A leucine flanked by two lysines marks this site on a PepSY domain-containing protein from Gammaproteobacteria. The surrounding strands offer further hydrophobic side chains and an arginine to an 89-residue minibinder. Nothing here is measured experimentally: structures and binding effects alike are computational predictions.

Target sequence: MLLAALLLTSDAAALGNRQPEVTKEQATQLAQQRYPGKVLKVQTETRHYRVRLIQADGRVITVLVDNRTGRVERDEK

Starting binder: DDDDDDDDDDRIIRAFVRVYRRFQRDPKGAIEAARELYRILSRFDGFEGARRVLQEALRRGDPEEILRLIRVIFRIIIENDLNDDDDDD

A model of the two together, with the target as the first chain:
Amino acid sequence: MLLAALLLTSDAAALGNRQPEVTKEQATQLAQQRYPGKVLKVQTETRHYRVRLIQADGRVITVLVDNRTGRVERDEK
Amino acid sequence: DDDDDDDDDDRIIRAFVRVYRRFQRDPKGAIEAARELYRILSRFDGFEGARRVLQEALRRGDPEEILRLIRVIFRIIIENDLNDDDDDD
């Protein structure tokens, strides 16, 4: 709630399309919201963050978070 | 030159591979291997989550869970080392 209130009341909407840049911390949060799991590694790439997550069944997935928009997509690799 | 630390990490990774292969046959060695991996991961950027997950597994003390985590994290480390050969991330 405090974080949600800050996002609603501040100029910098840390999550969402209002900011031109997404931080590493924001990317991990966005990835986990879409694909539940524990983050193992975050790699910064030119156009996105590559997030490696382990899911509850032990499977590792790779999630890409666009570093401008925060758009989340699963990557097979 | 800070990026050159990855070459020293290759030596550490190779030492861990020897330890991991030894402990893969013996589940009671999984706890020691996990502690070593926990220390090694501090040398790599971006693995703060993996260190946290390993620490939680070590507290529970379940060798099977620990071995699964070691295999997964080690695979990610090897993939990260292979990607460093590109130079143009």

Initially, binder Gly46 and Ala50 form backbone hydrogen bonds with target Val42 and Leu40, while the binder's fourth helix lies against target Leu40, Lys41, Arg52, Ile54 and Val60. Every edit is in the binder, and each mutant is compared with the parent sequence, meaning the best design so far.

Would G46V, I76N and E79L likely compromise the binder's hold on the target?

Result: Yes, severely, with no reliable binding mode predicted. In the parent, loop residue Gly46 bonds to target Val42, while on helix 4 Ile76 rests against target Leu40 and Lys41 and Glu79 pairs with target Arg52. Stiffening the loop, making Ile76 polar or removing the charge could each be responsible.

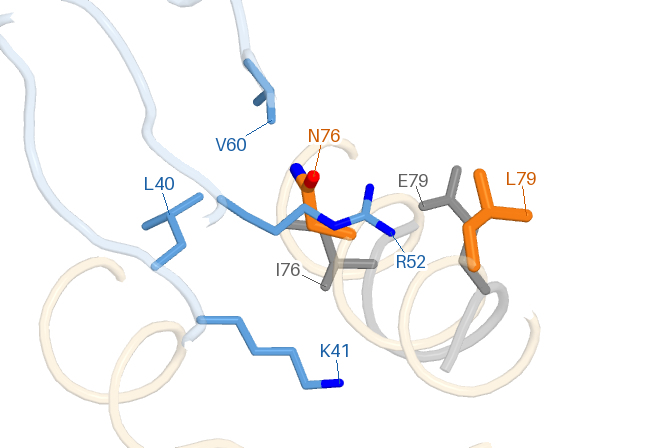
I76N and E79L overlaid on the parent's pose near target Leu40, Lys41, Arg52 and Val60, with old side chains gray, new ones orange and target residues blue. These views use one predicted model apiece and draw its polar contacts as dashes; the description keeps to bonds found in a majority of the models.

How do L69S and I73K affect the thermodynamic favourability of binding?

Result: It is predicted to fall steeply, leaving no dependable pose. Binder Leu69 and Ile73, on helix 4, only graze target Ile54 and Leu40, so lost contacts explain little. Polar replacements may unsettle the binder's own core.

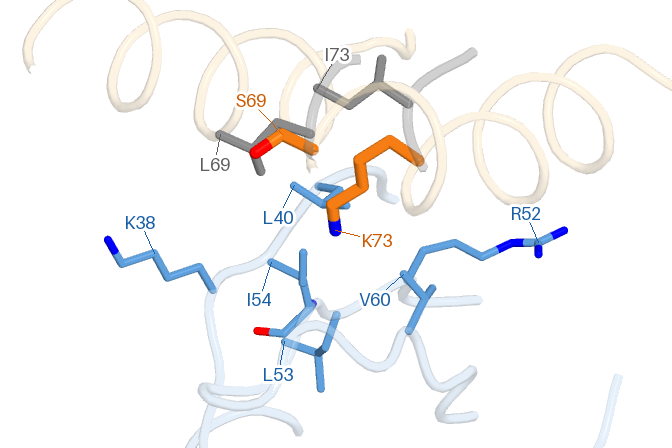
L69S and I73K overlaid on the parent's pose near target Leu40 and Ile54.

Does combining G46V with A50N improve binding, or is it a liability?

Result: It is a major predicted liability, and the complex becomes uncertain. Binder Gly46 and Ala50, the latter on helix 3, both bond to the target's backbone. Larger side chains may prevent so close an approach.

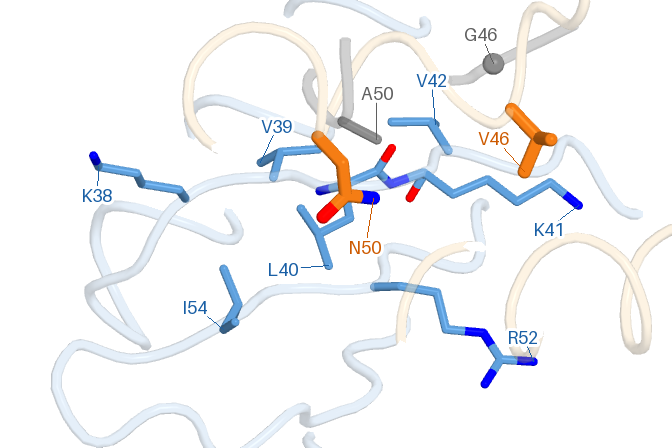
G46V and A50N overlaid on the parent's pose beside target Leu40, Lys41 and Val42.

Does the F47V, A50L, D89E mutant bind more tightly than the parent sequence?

Result: No, far less tightly in the prediction, with no trustworthy pose. The binder's terminal Asp89 has no lasting contact, so suspicion falls on shrinking loop residue Phe47, which lies against target Lys41, or enlarging Ala50, which lies against target Leu40.

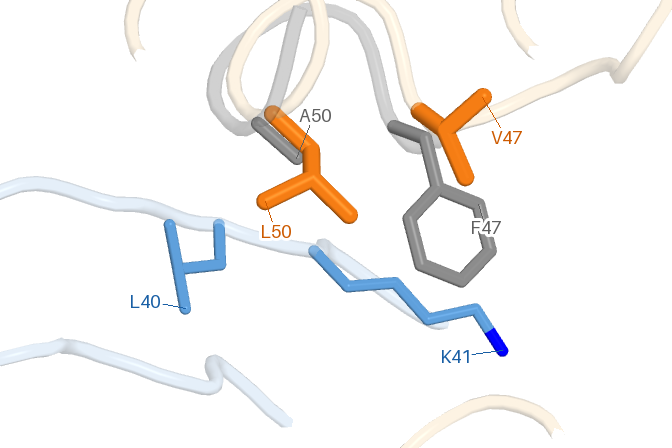
A50L and F47V overlaid on the parent's pose beside target Leu40 and Lys41.

Would D1S and E79D likely loosen the binder's grip?

Result: Unlikely; the predicted grip tightens, and this mutant becomes the parent sequence. Binder position 1 stays out of the interface. Asp79 keeps the salt bridge to target Arg52, and binder Ile76 gains contact with target Val60. The shorter acid may let helix 4 settle closer, though its effect is not isolated.

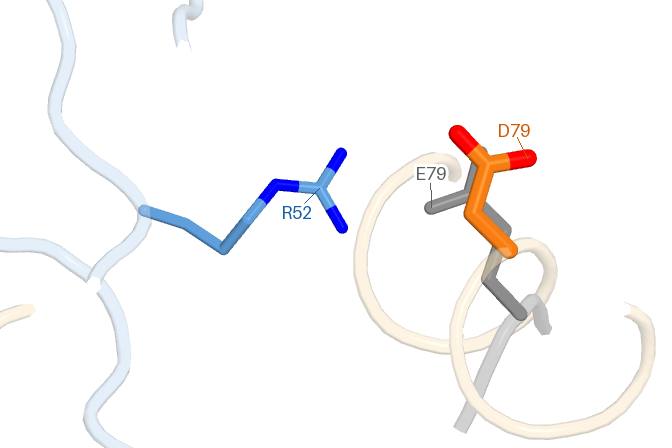
E79D beside target Arg52.

What happens to the favourability of binding with F47M and A50Y?

Result: The computed favourability drops sharply, and no convincing complex emerges. Flexible methionine replaces the binder's ring against target Lys41, and bulky tyrosine replaces the alanine against target Leu40. Crowding at position 50 is plausible, but that edit again has company.

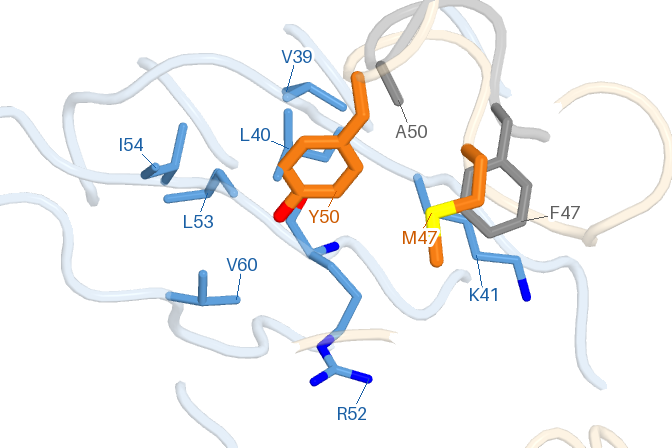
A50Y and F47M overlaid on the parent's pose near target Val39, Leu40 and Lys41.

Are F47P, D79E and D84E together an improvement or a liability?

Result: A severe predicted liability, with the binder's placement unresolved. In the parent, Asp79 pairs with target Arg52, and tail residue Asp84 hydrogen-bonds to target Gln43. Glu79 is tolerated in the starting design, so proline is the likelier culprit: it removes the ring against target Lys41 and constrains the neighbouring backbone.

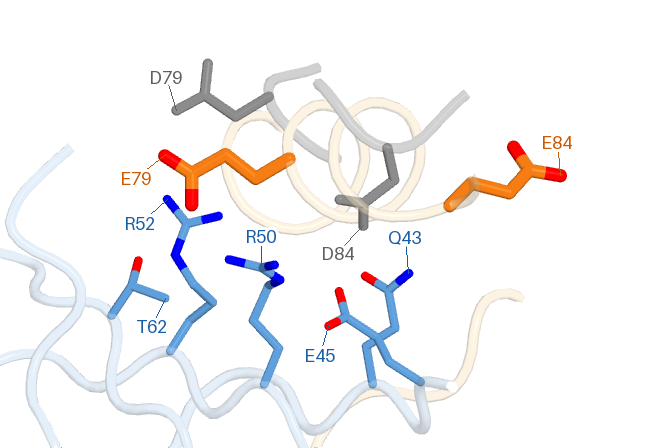
D84E and D79E overlaid on the parent's pose near target Gln43 and Arg52.

Does the D7E, F47W mutant bind more tightly than the parent sequence?

Result: No, about as tightly by prediction, so the parent stays. Binder position 7, on helix 1, has no persistent contact. Trp47 lies against target Lys41 as phenylalanine does, although binder Ile76 loses touch with that lysine. Either ring seems able to cover the lysine's hydrocarbon stem.

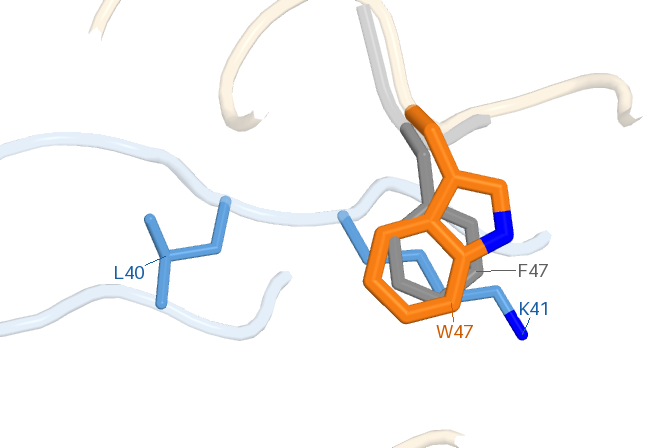
F47W beside target Leu40 and Lys41.

Would V53Y, V72A and N80D likely compromise the hold on the target?

Result: Unlikely; the modelled hold strengthens, and all three edits carry forward. On helix 3, Tyr53 keeps valine's contact with target Lys38 but gives up Leu40. On helix 4, Ala72 keeps target Ile54 but gives up Val60, while Asp80 forms salt bridges with target Lys41 and Arg52, where asparagine simply rests against Lys41.

Elsewhere, binder Glu65 pairs with target Lys38, binder Arg68 meets target Ile54, and binder Arg60 no longer sits near the like charge of Lys38. Better charge matching is a reasonable explanation, but no single edit can claim the gain.

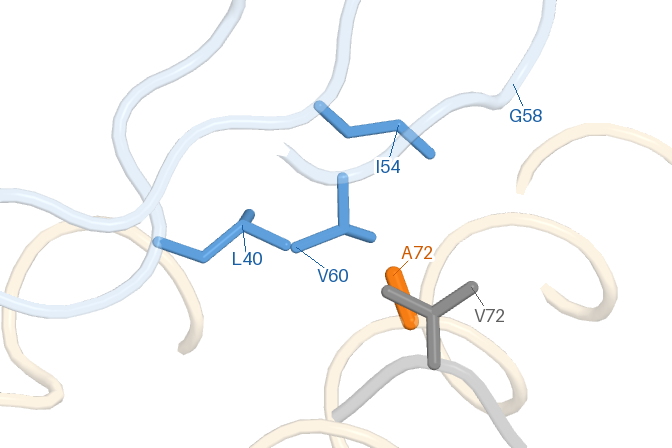
V72A near target Leu40, Ile54 and Val60.

How do D45Q and I76T affect the favourability of binding?

Result: It goes down greatly in the prediction. Binder loop residue Asp45 by now only brushes target Lys24 and Lys41, and glutamine brushes just Lys41. Ile76 spans target Leu40, Lys41, Arg52 and Val60, whereas the smaller, polar threonine loses Leu40 and Val60. That lost hydrophobic contact probably matters most.

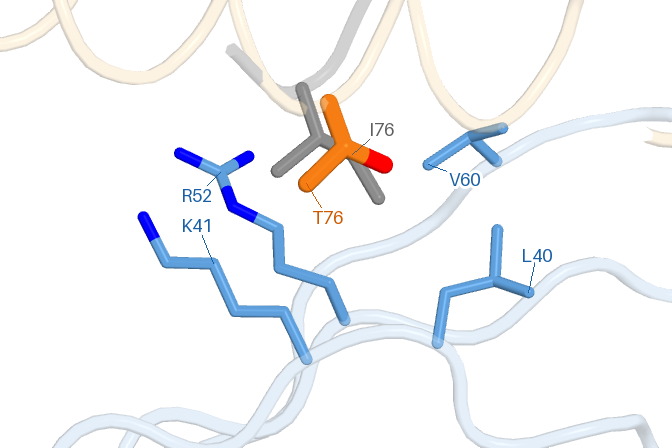
I76T among target Leu40, Lys41, Arg52 and Val60.

Do E48D, G49V and D79W improve binding, or are they a liability?

Result: They are a large predicted liability. On helix 3, Asp48 loses a faint contact with target Lys24, and Val49 presses on target Val39, which glycine hardly reaches. Trp79 trades the salt bridge with target Arg52 for contact with target Lys77. Binder Ala50 also loses its backbone bond to target Leu40, perhaps because valine wedges the chains apart.

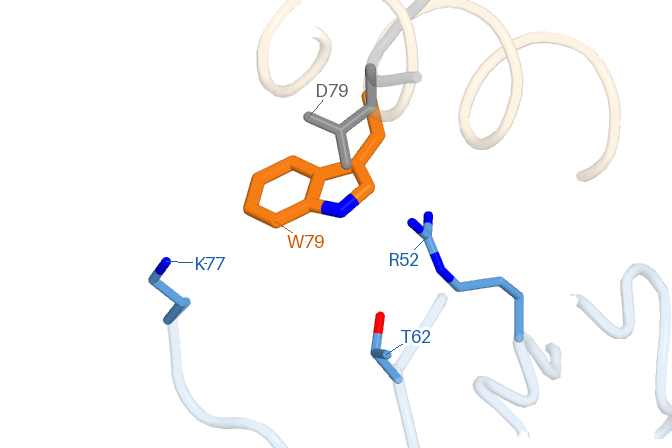
D79W near target Arg52, Thr62 and Lys77.

Does the D45L, Y53W mutant bind more tightly than the parent sequence?

Result: No, it is expected to bind less tightly. Binder Trp53 rests on target Lys38 as tyrosine does, and Leu45 skims target Lys41 but no longer Lys24. These small shifts leave the decline unexplained, though removing an acid near lysines may contribute.

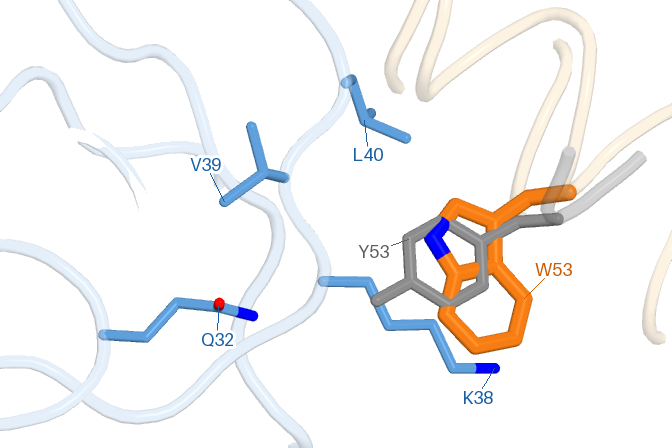
Y53W near target Gln32, Lys38, Val39 and Leu40.

Would E48R and I73L likely weaken the binder's hold?

Result: Yes, the predicted hold weakens. Binder Arg48 exchanges a slight contact with target Lys24 for a salt bridge to target Glu25, and Leu73 sits more fully against target Leu40 than isoleucine does. Both look like gains, so the contacts do not account for the outcome.

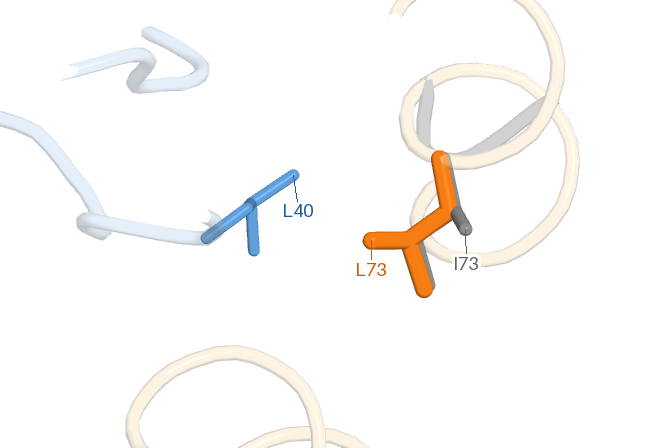
I73L beside target Leu40.

How is the favourability of binding affected by L37F and R68T?

Result: It is computed to go up, making this mutant the parent sequence. Binder position 37, on helix 2, has no stable target contact before or after. On helix 4, Thr68 only grazes target Ile54, which arginine lies against. The cause is unclear; phenylalanine might improve the binder's internal packing, or removing a positive charge might suit this basic surface.

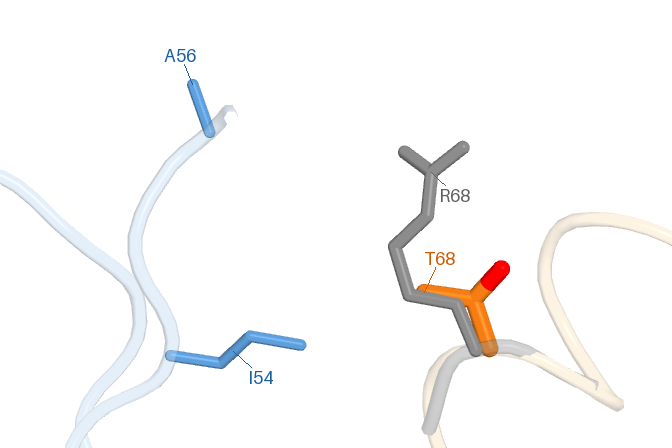
R68T near target Ile54 and Ala56.

Do F44M, D45E and Y53E help binding or hinder it?

Result: They hinder predicted binding. In the binder's loop, position 44 stays clear of the target and position 45 still skims target Lys41. Glu53 keeps contact with target Lys38 and adds a salt bridge, yet the mutant loses ground. That bridge may not repay the loss of aromatic rings at positions 44 and 53.

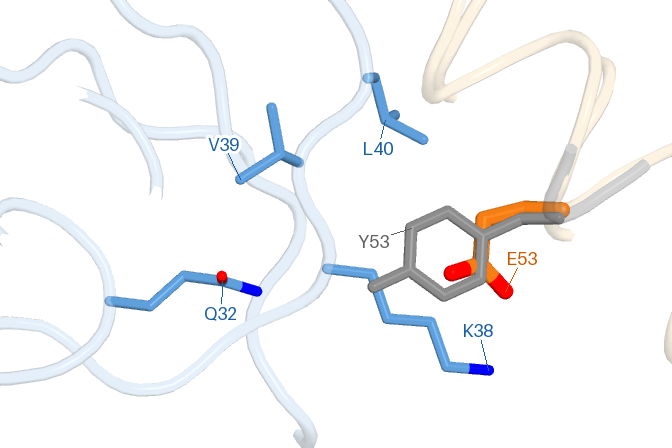
Y53E near target Gln32, Lys38, Val39 and Leu40.

Does the T68R, R75Q mutant bind more tightly than the parent sequence?

Result: No, the predicted strength is much the same, and the parent stays. Binder Arg68 regains contact with target Ile54 and hydrogen-bonds to the backbone of target Gln55, but approaches the positive target Lys38, so gains and costs may cancel. Gln75, also on helix 4, adds only a glancing contact with target Val60.

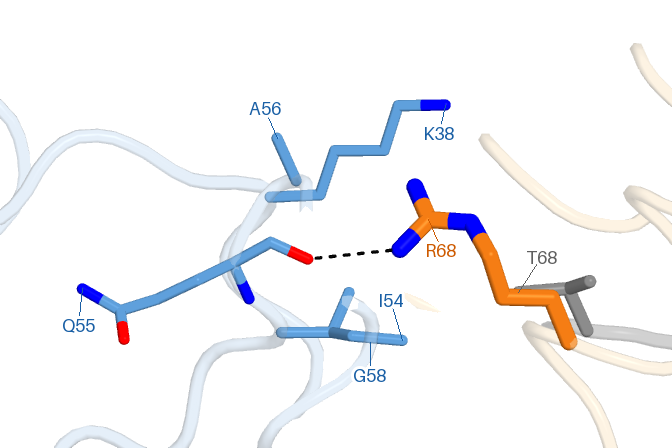
T68R near target Lys38, Ile54 and Gln55.

Would D4E and T68R likely compromise the hold on the target?

Result: Unlikely; the modelled hold stays about the same, and neither edit is kept. Binder position 4, on helix 1, remains outside the interface, while Arg68 makes the same contacts as in the previous mutant. Restoring arginine twice with little effect suggests that L37F contributes to the earlier gain.

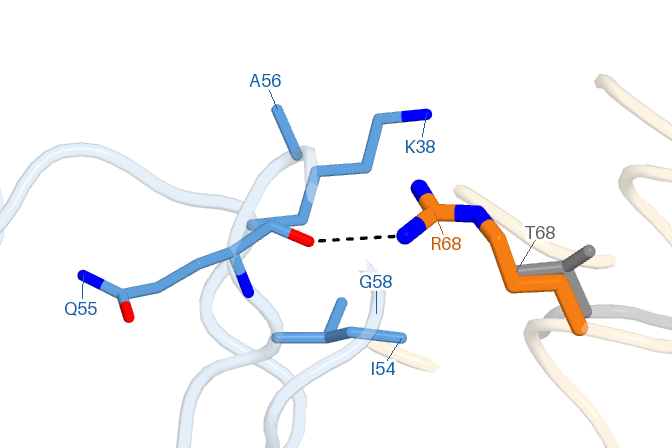
T68R beside target Lys38, Ile54, Gln55 and Ala56.

What do T68V and I76Q do to the favourability of binding?

Result: They lower it substantially in the prediction. Binder Val68 loses threonine's light touch on target Ile54. Gln76 hydrogen-bonds to and rests against target Arg52, but gives up Leu40, Lys41 and Val60. Binder Ala50 also loses its backbone bond, and Ala72 its contact with target Ile54. A polar bond appears a poor substitute for isoleucine's broad hydrophobic contact.

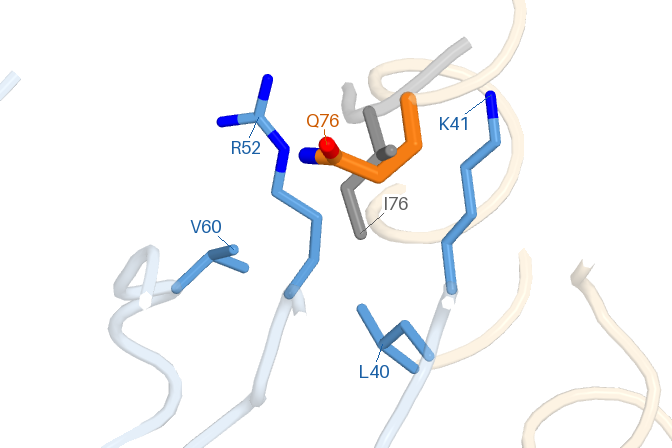
I76Q among target Leu40, Lys41, Arg52 and Val60.

The best design overall is the parent sequence reached with L37F and R68T, which also carries D1S, E79D, V53Y, V72A and N80D. It is predicted to bind far better than the starting design, with a confidently modelled interface.

Final binder: SDDDDDDDDDRIIRAFVRVYRRFQRDPKGAIEAAREFYRILSRFDGFEGARRYLQEALRRGDPEEILTLIRAIFRIIIDDDLNDDDDDD

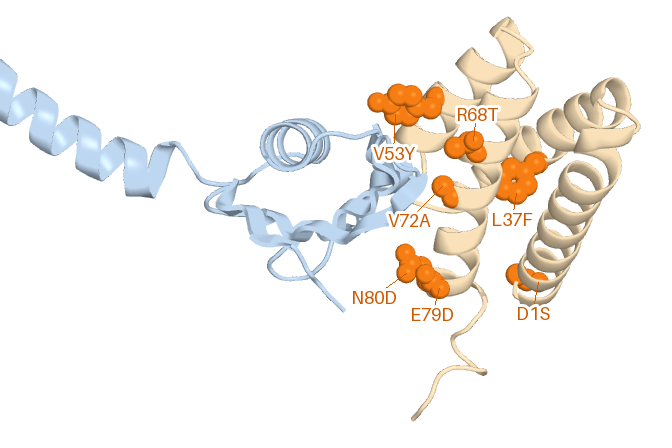
The final complex, with the target pale blue, the binder pale orange and side chains that differ from the start shown as orange spheres.

For this target, the predictions favor a close backbone fit surrounded by hydrophobic contacts and well-placed acids. Small binder residues, Gly46 and Ala50, bond to target Val42 and Leu40. An aromatic ring at binder position 47 covers target Lys41, Tyr53 rests on target Lys38, and Ala72 suffices against target Ile54. Binder Ile76 spans target Leu40, Lys41, Arg52 and Val60. Asp80 pairs with target Lys41 and Arg52, and a short acid also appears to suit position 79, although its salt bridge is not among the final model's main contacts.

The predictions disfavor bulk at binder positions 46, 49 and 50, loss of the ring at 47, and polar side chains at 69, 73 and especially 76, though each of these lessons comes from combined edits. They also caution against trusting an extra salt bridge or hydrogen bond, particularly when it costs hydrophobic contact or the backbone fit.